Shaping a minibinder against CutA

The surface this binder covers on divalent-cation tolerance protein CutA, from the Asgard group, is assembled from strands, parts of two helices and a loop. Tyrosine and tryptophan rings lie there among several glutamates.

The target sequence is: MKEYILAITTCPKDESKDLADALVKSKKCACVNIIPGIKSIYHWRGSIETGEESILLMKTEKELSNELWDILKEHHSYEVPEFVIIPIAGGSEAYLKWISESVRNGPE

The starting binder, 94 residues long, is: GEEEEEEIHPNPERHMSPEARKAVRDMKRAHYEFKTSPEVTEELMREAIAALRRVVRDVFGRLSEEERRVLLIVMRRLIRRVRAAYERRQREQQ

Modelled complex:
Amino acid sequence: MKEYILAITTCPKDESKDLADALVKSKKCACVNIIPGIKSIYHWRGSIETGEESILLMKTEKELSNELWDILKEHHSYEVPEFVIIPIAGGSEAYLKWISESVRNGPE
Amino acid sequence: GEEEEEEIHPNPERHMSPEARKAVRDMKRAHYEFKTSPEVTEELMREAIAALRRVVRDVFGRLSEEERRVLLIVMRRLIRRVRAAYERRQREQQ
């Protein structure tokens, strides 16, 4: 049984469409959902900072996670972008199969 | 305790201007195209050099010192690949 993951990153709002496009074109994930309008609150050089960002949700197979990370690093403006993986416990069979077909670049 | 300071994410890009971040993305894209090309052509090398020159000409002087430092990291990656490709082509002609 193939294992699927939801991978999460954040990026500046003005970069989300270009980044999502590059990720999908790589075929290392099947799709990217963009959730705009979030605020990130984080430690930075001894202070607490606030930034406006978007969340990108990437759906792919677990075995492609390292390759997806490589594509993300190459296209993200941050040197060490957020890359957090959540296993997909289940979903509709047709949707999960579609993920596999989209990242395989094969006839299936 | 005696540990290093609280861990801080090493993403100075979060604090960079949109112009500086775009320059970083442009350099990363050029680097990726160069890195993943099955054949390094003269045109690919020329395009990479043109991208570097545009950043230097149009953006670099307007950036803060920290923005320049971050951008240089990405630029050096591309420069290193272009130089290696050029040297390989020169050796192959001998």

All structures and binding effects described here, however plausible, are computed and have not been measured. Each mutant is made from the best design so far, the incumbent, and compared with it. Mutations are always in the binder, whose residues are spelled out; three-letter names denote the target's residues unless marked otherwise.

The first mutant changes histidine 9 to glutamate in a loop and arginine 68 to glutamine in helix 4. Their original contacts are unknown, since the starting design cannot be placed reliably on CutA. The mutant comes out ahead in the prediction and becomes the incumbent. Glutamate 9 lies against Trp44, while glutamine 68 makes no lasting contact, so the loop mutation is the likelier, though unproven, cause.

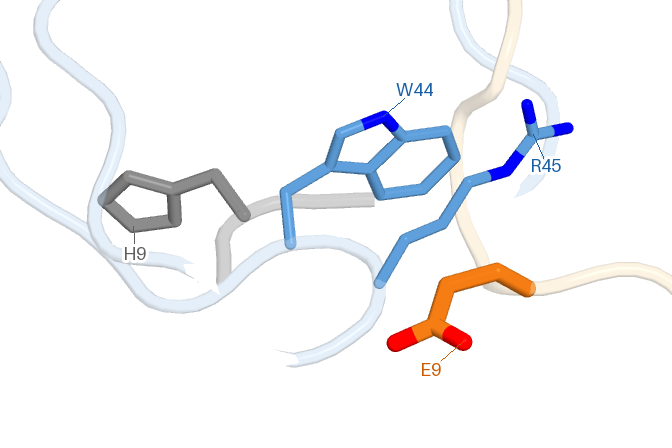
Histidine 9 to glutamate beside Trp44 and Arg45, with the old side chain gray, the new one orange and the target's residues blue. These views use one predicted model apiece and draw its polar contacts as dashes; the text follows the consensus of the predictions, so the two can differ.

Next come glutamate 9 to phenylalanine, histidine 15 to lysine and lysine 28 to arginine. Glutamate 9 touches Trp44. Histidine 15, also in the loop, hydrogen-bonds to Tyr42 and touches Trp44 and Glu49, while lysine 28, in helix 2, hydrogen-bonds to the backbone of Lys73, His76 and Tyr78. This mutant scores below the incumbent and has no reliable placement. A compact ammonium group may fit among backbone carbonyls better than arginine's broad tip, though any of the mutations could be responsible.

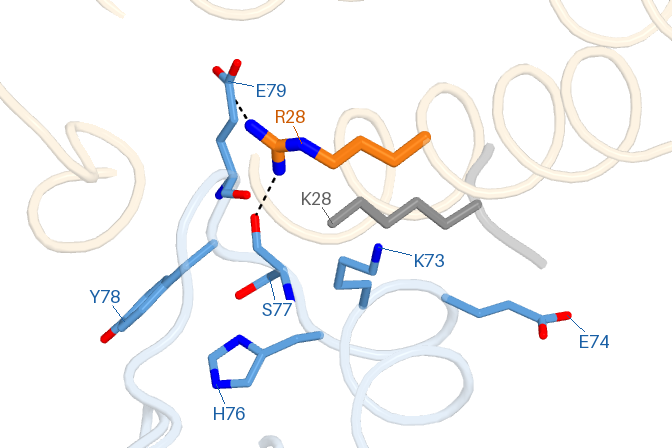
Lysine 28 to arginine, with the target's Lys73, His76 and Tyr78.

The third mutant changes asparagine 11 to isoleucine, glutamate 13 to leucine and histidine 31 to phenylalanine. The first two, in the loop, hydrogen-bond to the backbone of Val80 and Glu79 respectively, and the third bonds to Glu74 from helix 2. The set is predicted to be very harmful. No dependable complex emerges, perhaps because hydrocarbon side chains cannot replace these bonds.

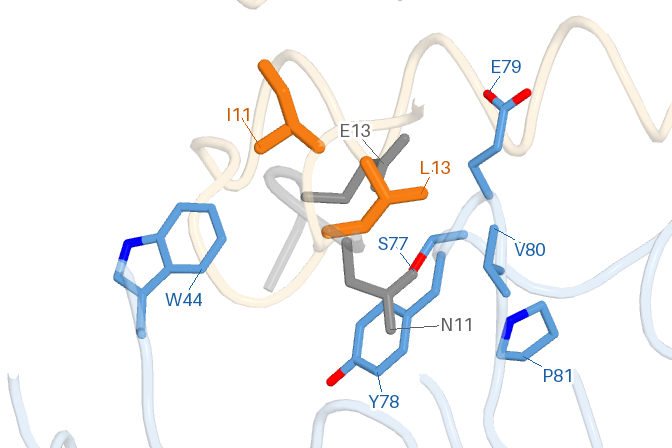
Glutamate 13 to leucine and asparagine 11 to isoleucine, near the target's Tyr78, Glu79 and Val80.

The fourth combines proline 12 to alanine, glutamate 13 to serine and arginine 57 to glutamate. Proline 12 rests on Trp44, glutamate 13 holds its charge near the like charge of Glu79, and arginine 57, in helix 3, has no steady partner. These mutations are predicted to strengthen binding and are kept. Serine preserves the bond to the Glu79 backbone, which leucine's side chain could not, and probably relieves repulsion. Alanine only grazes Trp44. Nearby, isoleucine 8 meets Glu79, glutamate 9 gains a salt bridge with Arg45, and asparagine 11 trades Tyr78 and Val80 for Tyr42.

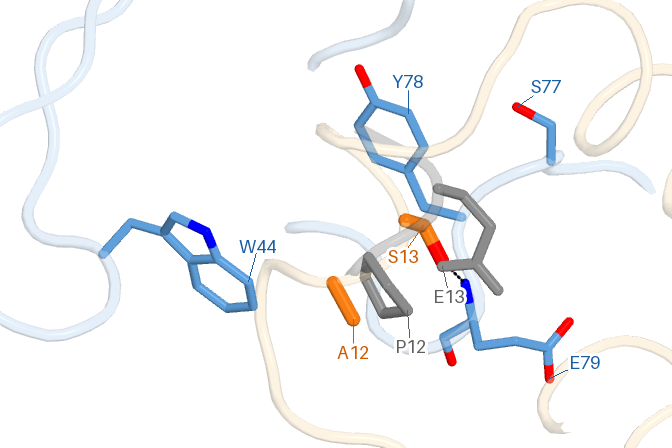
Glutamate 13 to serine and proline 12 to alanine, with the target's Trp44, Tyr78 and Glu79.

The fifth changes isoleucine 8 to arginine, asparagine 11 to valine, arginine 14 to tyrosine and tyrosine 32 to asparagine. Isoleucine 8 touches Glu79, and asparagine 11 touches Tyr42 and Trp44. Arginine 14 reaches from the loop past Tyr42 and Tyr78 to pair with Glu53, and tyrosine 32, in helix 2, covers Glu74 and His75. The result is expected to be a much weaker binder. Its position is uncertain, and the lost charge pair is only one possible reason.

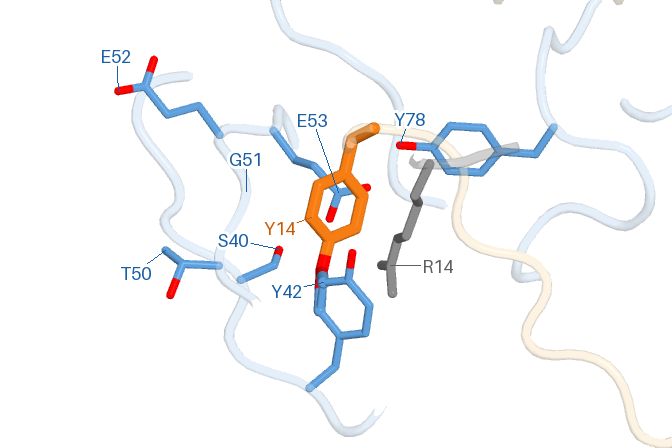
Arginine 14 to tyrosine, with the target's Tyr42, Glu53 and Tyr78.

Isoleucine 8 to arginine is then combined with arginine 21 to asparagine and tyrosine 32 to leucine. Besides the contacts just described, this involves those of arginine 21, which extends from helix 2 along Pro12, Ser77 and Tyr78 and forms a salt bridge with Glu15. The mutant comes out far behind in the prediction, without a settled position. Asparagine, short and neutral, probably cannot do arginine's job.

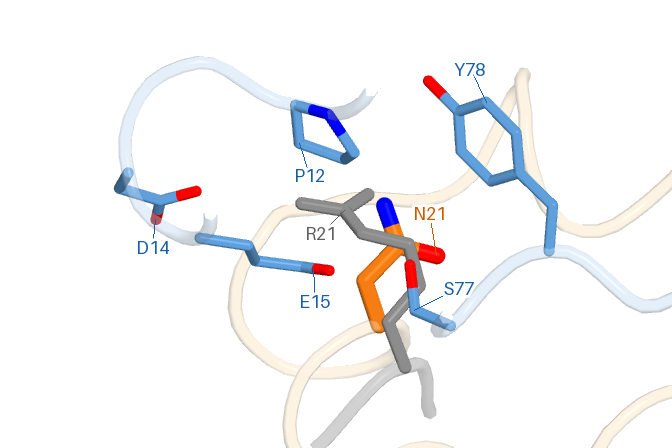
Arginine 21 to asparagine, with the target's Pro12, Glu15 and Tyr78.

The seventh mutant carries glutamate 9 to phenylalanine, arginine 21 to leucine and arginine 25 to histidine. The glutamate pairs with Arg45, and both arginines, a helical turn apart, pair with Glu15. Binding is predicted to weaken greatly. The complex is poorly defined, plausibly because complementary charges disappear in separate places at once.

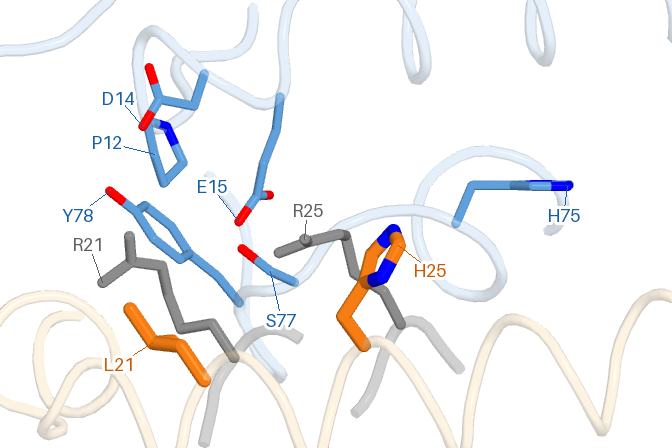
Arginine 21 to leucine and arginine 25 to histidine, near the target's Glu15 and Ser77.

The eighth changes glutamate 9 to valine, arginine 21 to tyrosine, tyrosine 32 to phenylalanine and glutamate 66 to methionine. The first three contact Arg45, Glu15 and Glu74 respectively, and glutamate 66 brushes Arg45 from helix 4. It scores far below the incumbent and finds no convincing placement. Again, uncharged side chains seem poor substitutes for salt bridges.

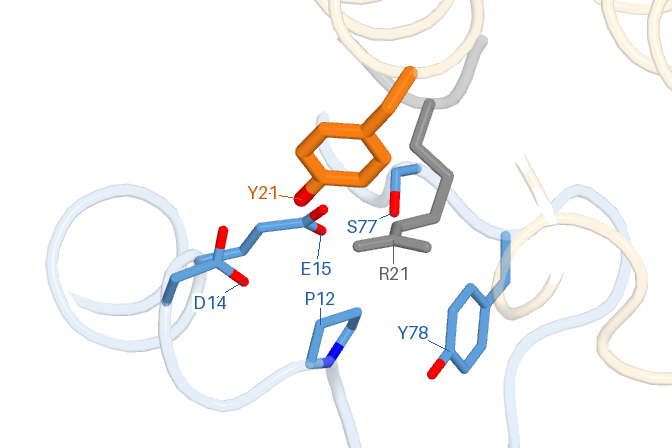
Arginine 21 to tyrosine, with the target's Pro12, Glu15 and Tyr78.

The ninth changes glutamate 4 to alanine, arginine 29 to lysine, leucine 52 to isoleucine and valine 74 to threonine, one in each helix. Only valine 74 steadily touches the target, at Glu79. The set is predicted to be helpful and is carried forward. Threonine, similar to valine in shape, keeps that contact and adds a hydrogen bond to Glu79. This may explain the gain, although the other mutations could act through the binder's fold.

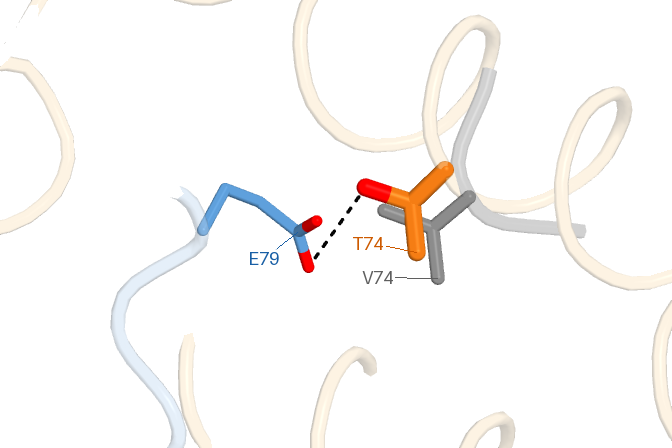
Valine 74 to threonine, beside the target's Glu79.

Asparagine 11 to glutamate and arginine 21 to glutamine follow. The asparagine lies on Tyr42 and Trp44, and the arginine still pairs with Glu15. This mutant falls far behind in the prediction. Glutamate 11 retains only Trp44, while glutamine 21 loses the salt bridge and merely skims Pro12, Ser77 and Tyr78. Lysine 28 also loses a salt bridge with Glu79. Making the binder more negative probably suits this acidic surface poorly.

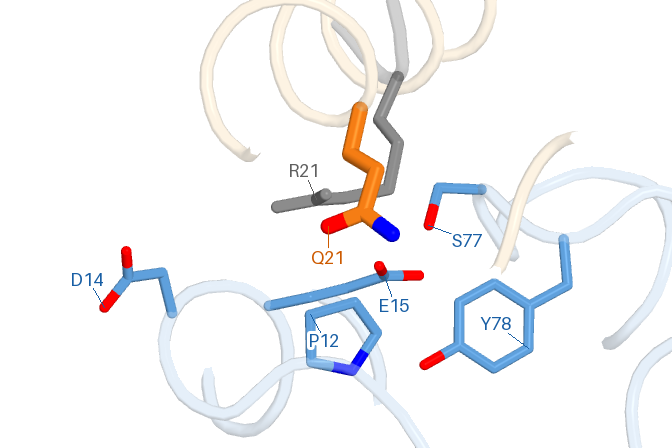
Arginine 21 to glutamine, with the target's Pro12, Glu15, Ser77 and Tyr78.

The eleventh mutant changes histidine 15 to isoleucine, lysine 28 to arginine and histidine 31 to lysine. Histidine 15 now hydrogen-bonds to Tyr42 and Trp44, lysine 28 holds the target's backbone and Glu79, and histidine 31 no longer has a steady partner. The combination is predicted to weaken binding sharply, leaving no trustworthy complex. As with the second mutant, disturbed hydrogen bonds at binder positions 15 and 28 are a reasonable guess.

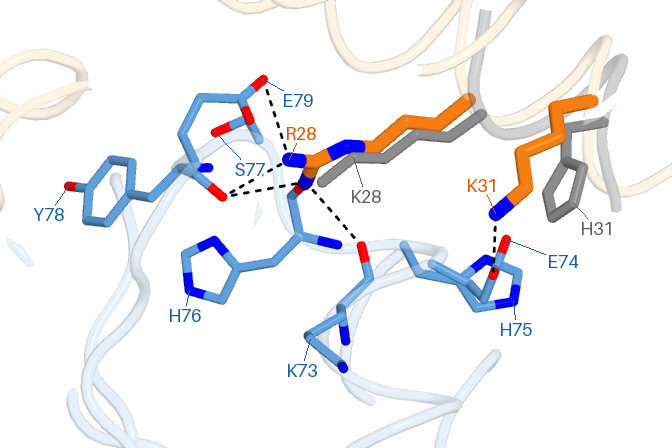
Lysine 28 to arginine and histidine 31 to lysine, along the target's Lys73 to Glu79.

The twelfth brings arginine 14 to methionine, histidine 15 to asparagine and valine 70 to glutamate. Arginine 14 bonds to Thr10 and Glu53, histidine 15 to Tyr42 and Trp44, and valine 70 lightly contacts Glu79 from helix 4. A far weaker binder is expected, and its placement is unresolved. Methionine cannot pair with Glu53, and the new glutamate may repel Glu79.

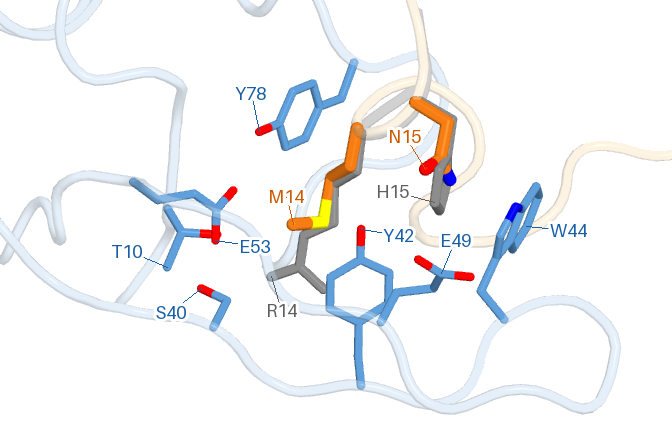
Arginine 14 to methionine and histidine 15 to asparagine, with the target's Tyr42, Trp44 and Glu53.

The next mutant changes only serine 13 to threonine. Serine touches Tyr78 and hydrogen-bonds to the Glu79 backbone. The mutant scores above the incumbent and replaces it, and here the credit belongs to one mutation. Threonine keeps both contacts and also bonds to the Ser77 backbone, perhaps because its branched side chain steadies the hydroxyl. Proline 10 gains a backbone hydrogen bond with Val80 and tyrosine 32 reaches Ile71, while binder residues 11, 12 and 14 release Tyr42, Trp44 and Thr10 respectively.

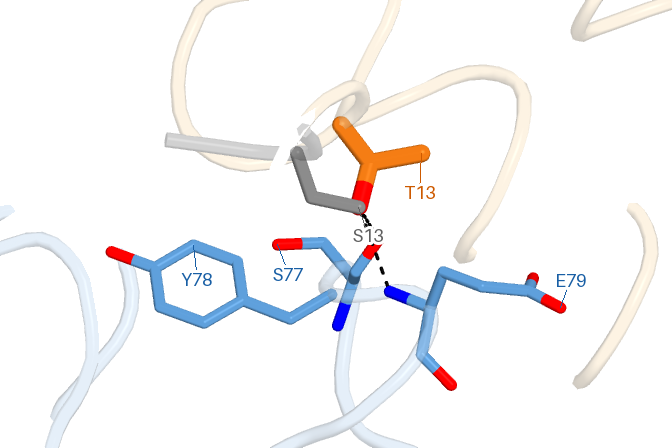
Serine 13 to threonine, with the target's Ser77, Tyr78 and Glu79.

The fourteenth changes arginine 14 to glutamate, arginine 25 to glutamate and tyrosine 32 to asparagine. The arginines pair with Glu53 and Glu15, and the tyrosine spans Ile71, Glu74 and His75. These mutations are predicted to be severely harmful, and no clear arrangement forms. Reversing both charges probably turns attraction into repulsion.

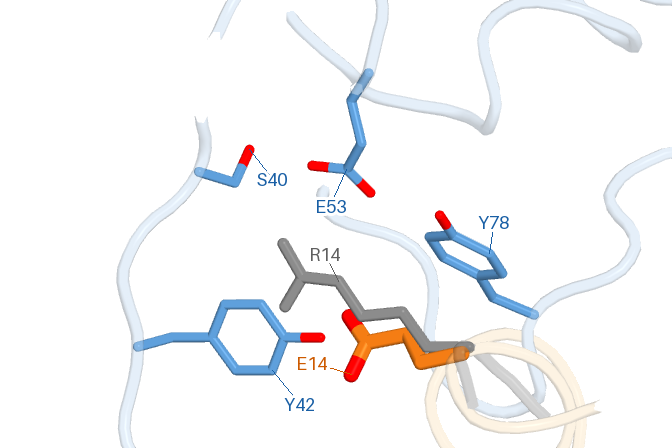
Arginine 14 to glutamate, with the target's Tyr42, Glu53 and Tyr78.

The fifteenth combines valine 24 to isoleucine and phenylalanine 34 to leucine, both in helix 2, with threonine 74 to isoleucine. Valine 24 touches Ser77; phenylalanine 34 has no stable contact, nor by now does threonine 74. The mutant is expected to be a stronger binder and becomes the incumbent. Isoleucine 24 still touches Ser77 and the others gain no partner, so the contacts do not explain the improvement.

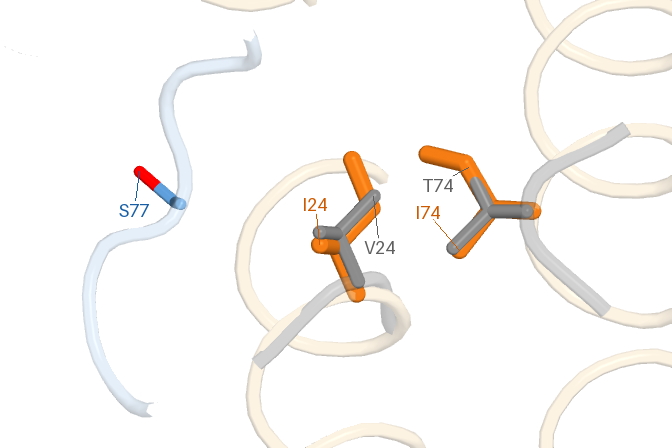
Valine 24 to isoleucine and threonine 74 to isoleucine, with the target's Ser77.

The sixteenth changes alanine 51 to arginine, at a helix 3 site with no regular target contact. It is predicted to be harmless, scoring about level, and the incumbent stays. Arginine finds no partner either, which probably accounts for the indifference.

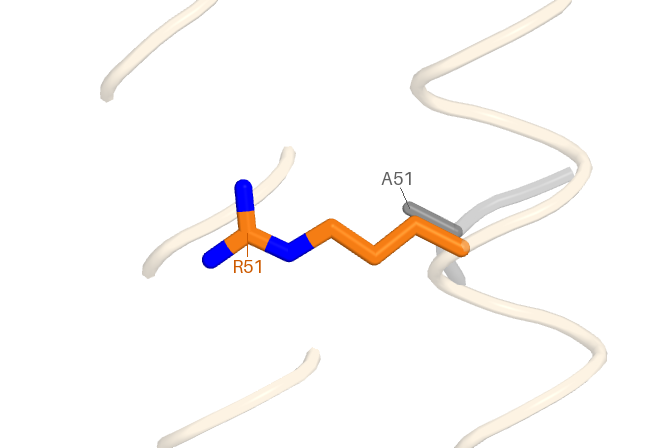
Alanine 51 to arginine, with no target residue near enough to draw.

The best design is therefore the fifteenth mutant, which scores far above the start and has a confidently predicted interface. It carries the binder substitutions Ala4, Glu9, Ala12, Thr13, Ile24, Lys29, Leu34, Ile52, Glu57, Gln68 and Ile74.

Its sequence is: GEEAEEEIEPNATRHMSPEARKAIRDMKKAHYELKTSPEVTEELMREAIAAIRRVVEDVFGRLSEEEQRVLLIIMRRLIRRVRAAYERRQREQQ

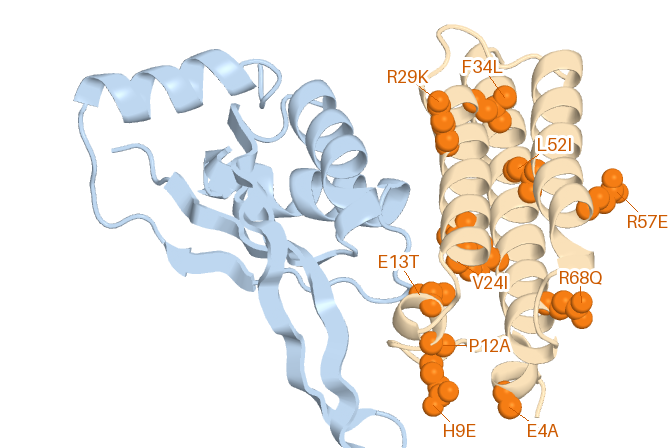
The final complex, with the target pale blue, the binder pale orange and side chains that differ from the start as orange spheres.

The predictions favor an interface carried mainly by the binder's loop at positions 8 to 15 and by helix 2. The clearest preference is for threonine at 13, a neutral hydroxyl that bonds to the target's backbone without crowding Glu79 with negative charge. Around it they favor isoleucine 8 against Glu79, glutamate 9 against Trp44 and Arg45, asparagine 11 on Trp44, arginine 14 against the target's tyrosines and Glu53, and histidine 15 bonded to Tyr42.

In helix 2 they favor long positive side chains, with arginines 21 and 25 facing Glu15 and lysine 28 meeting the target's backbone, together with an aliphatic residue at 24 and tyrosine at 32. Salt bridges from lysine 35 to Glu74, glutamate 66 to Arg45 and arginine 77 to Glu79 complete the modelled interface. The predictions disfavor neutralizing or reversing arginines 14, 21 and 25, and replacing the loop's polar contacts with hydrophobic side chains. Because those mutations always come in groups, the evidence supports this overall pattern more firmly than the need for any one residue.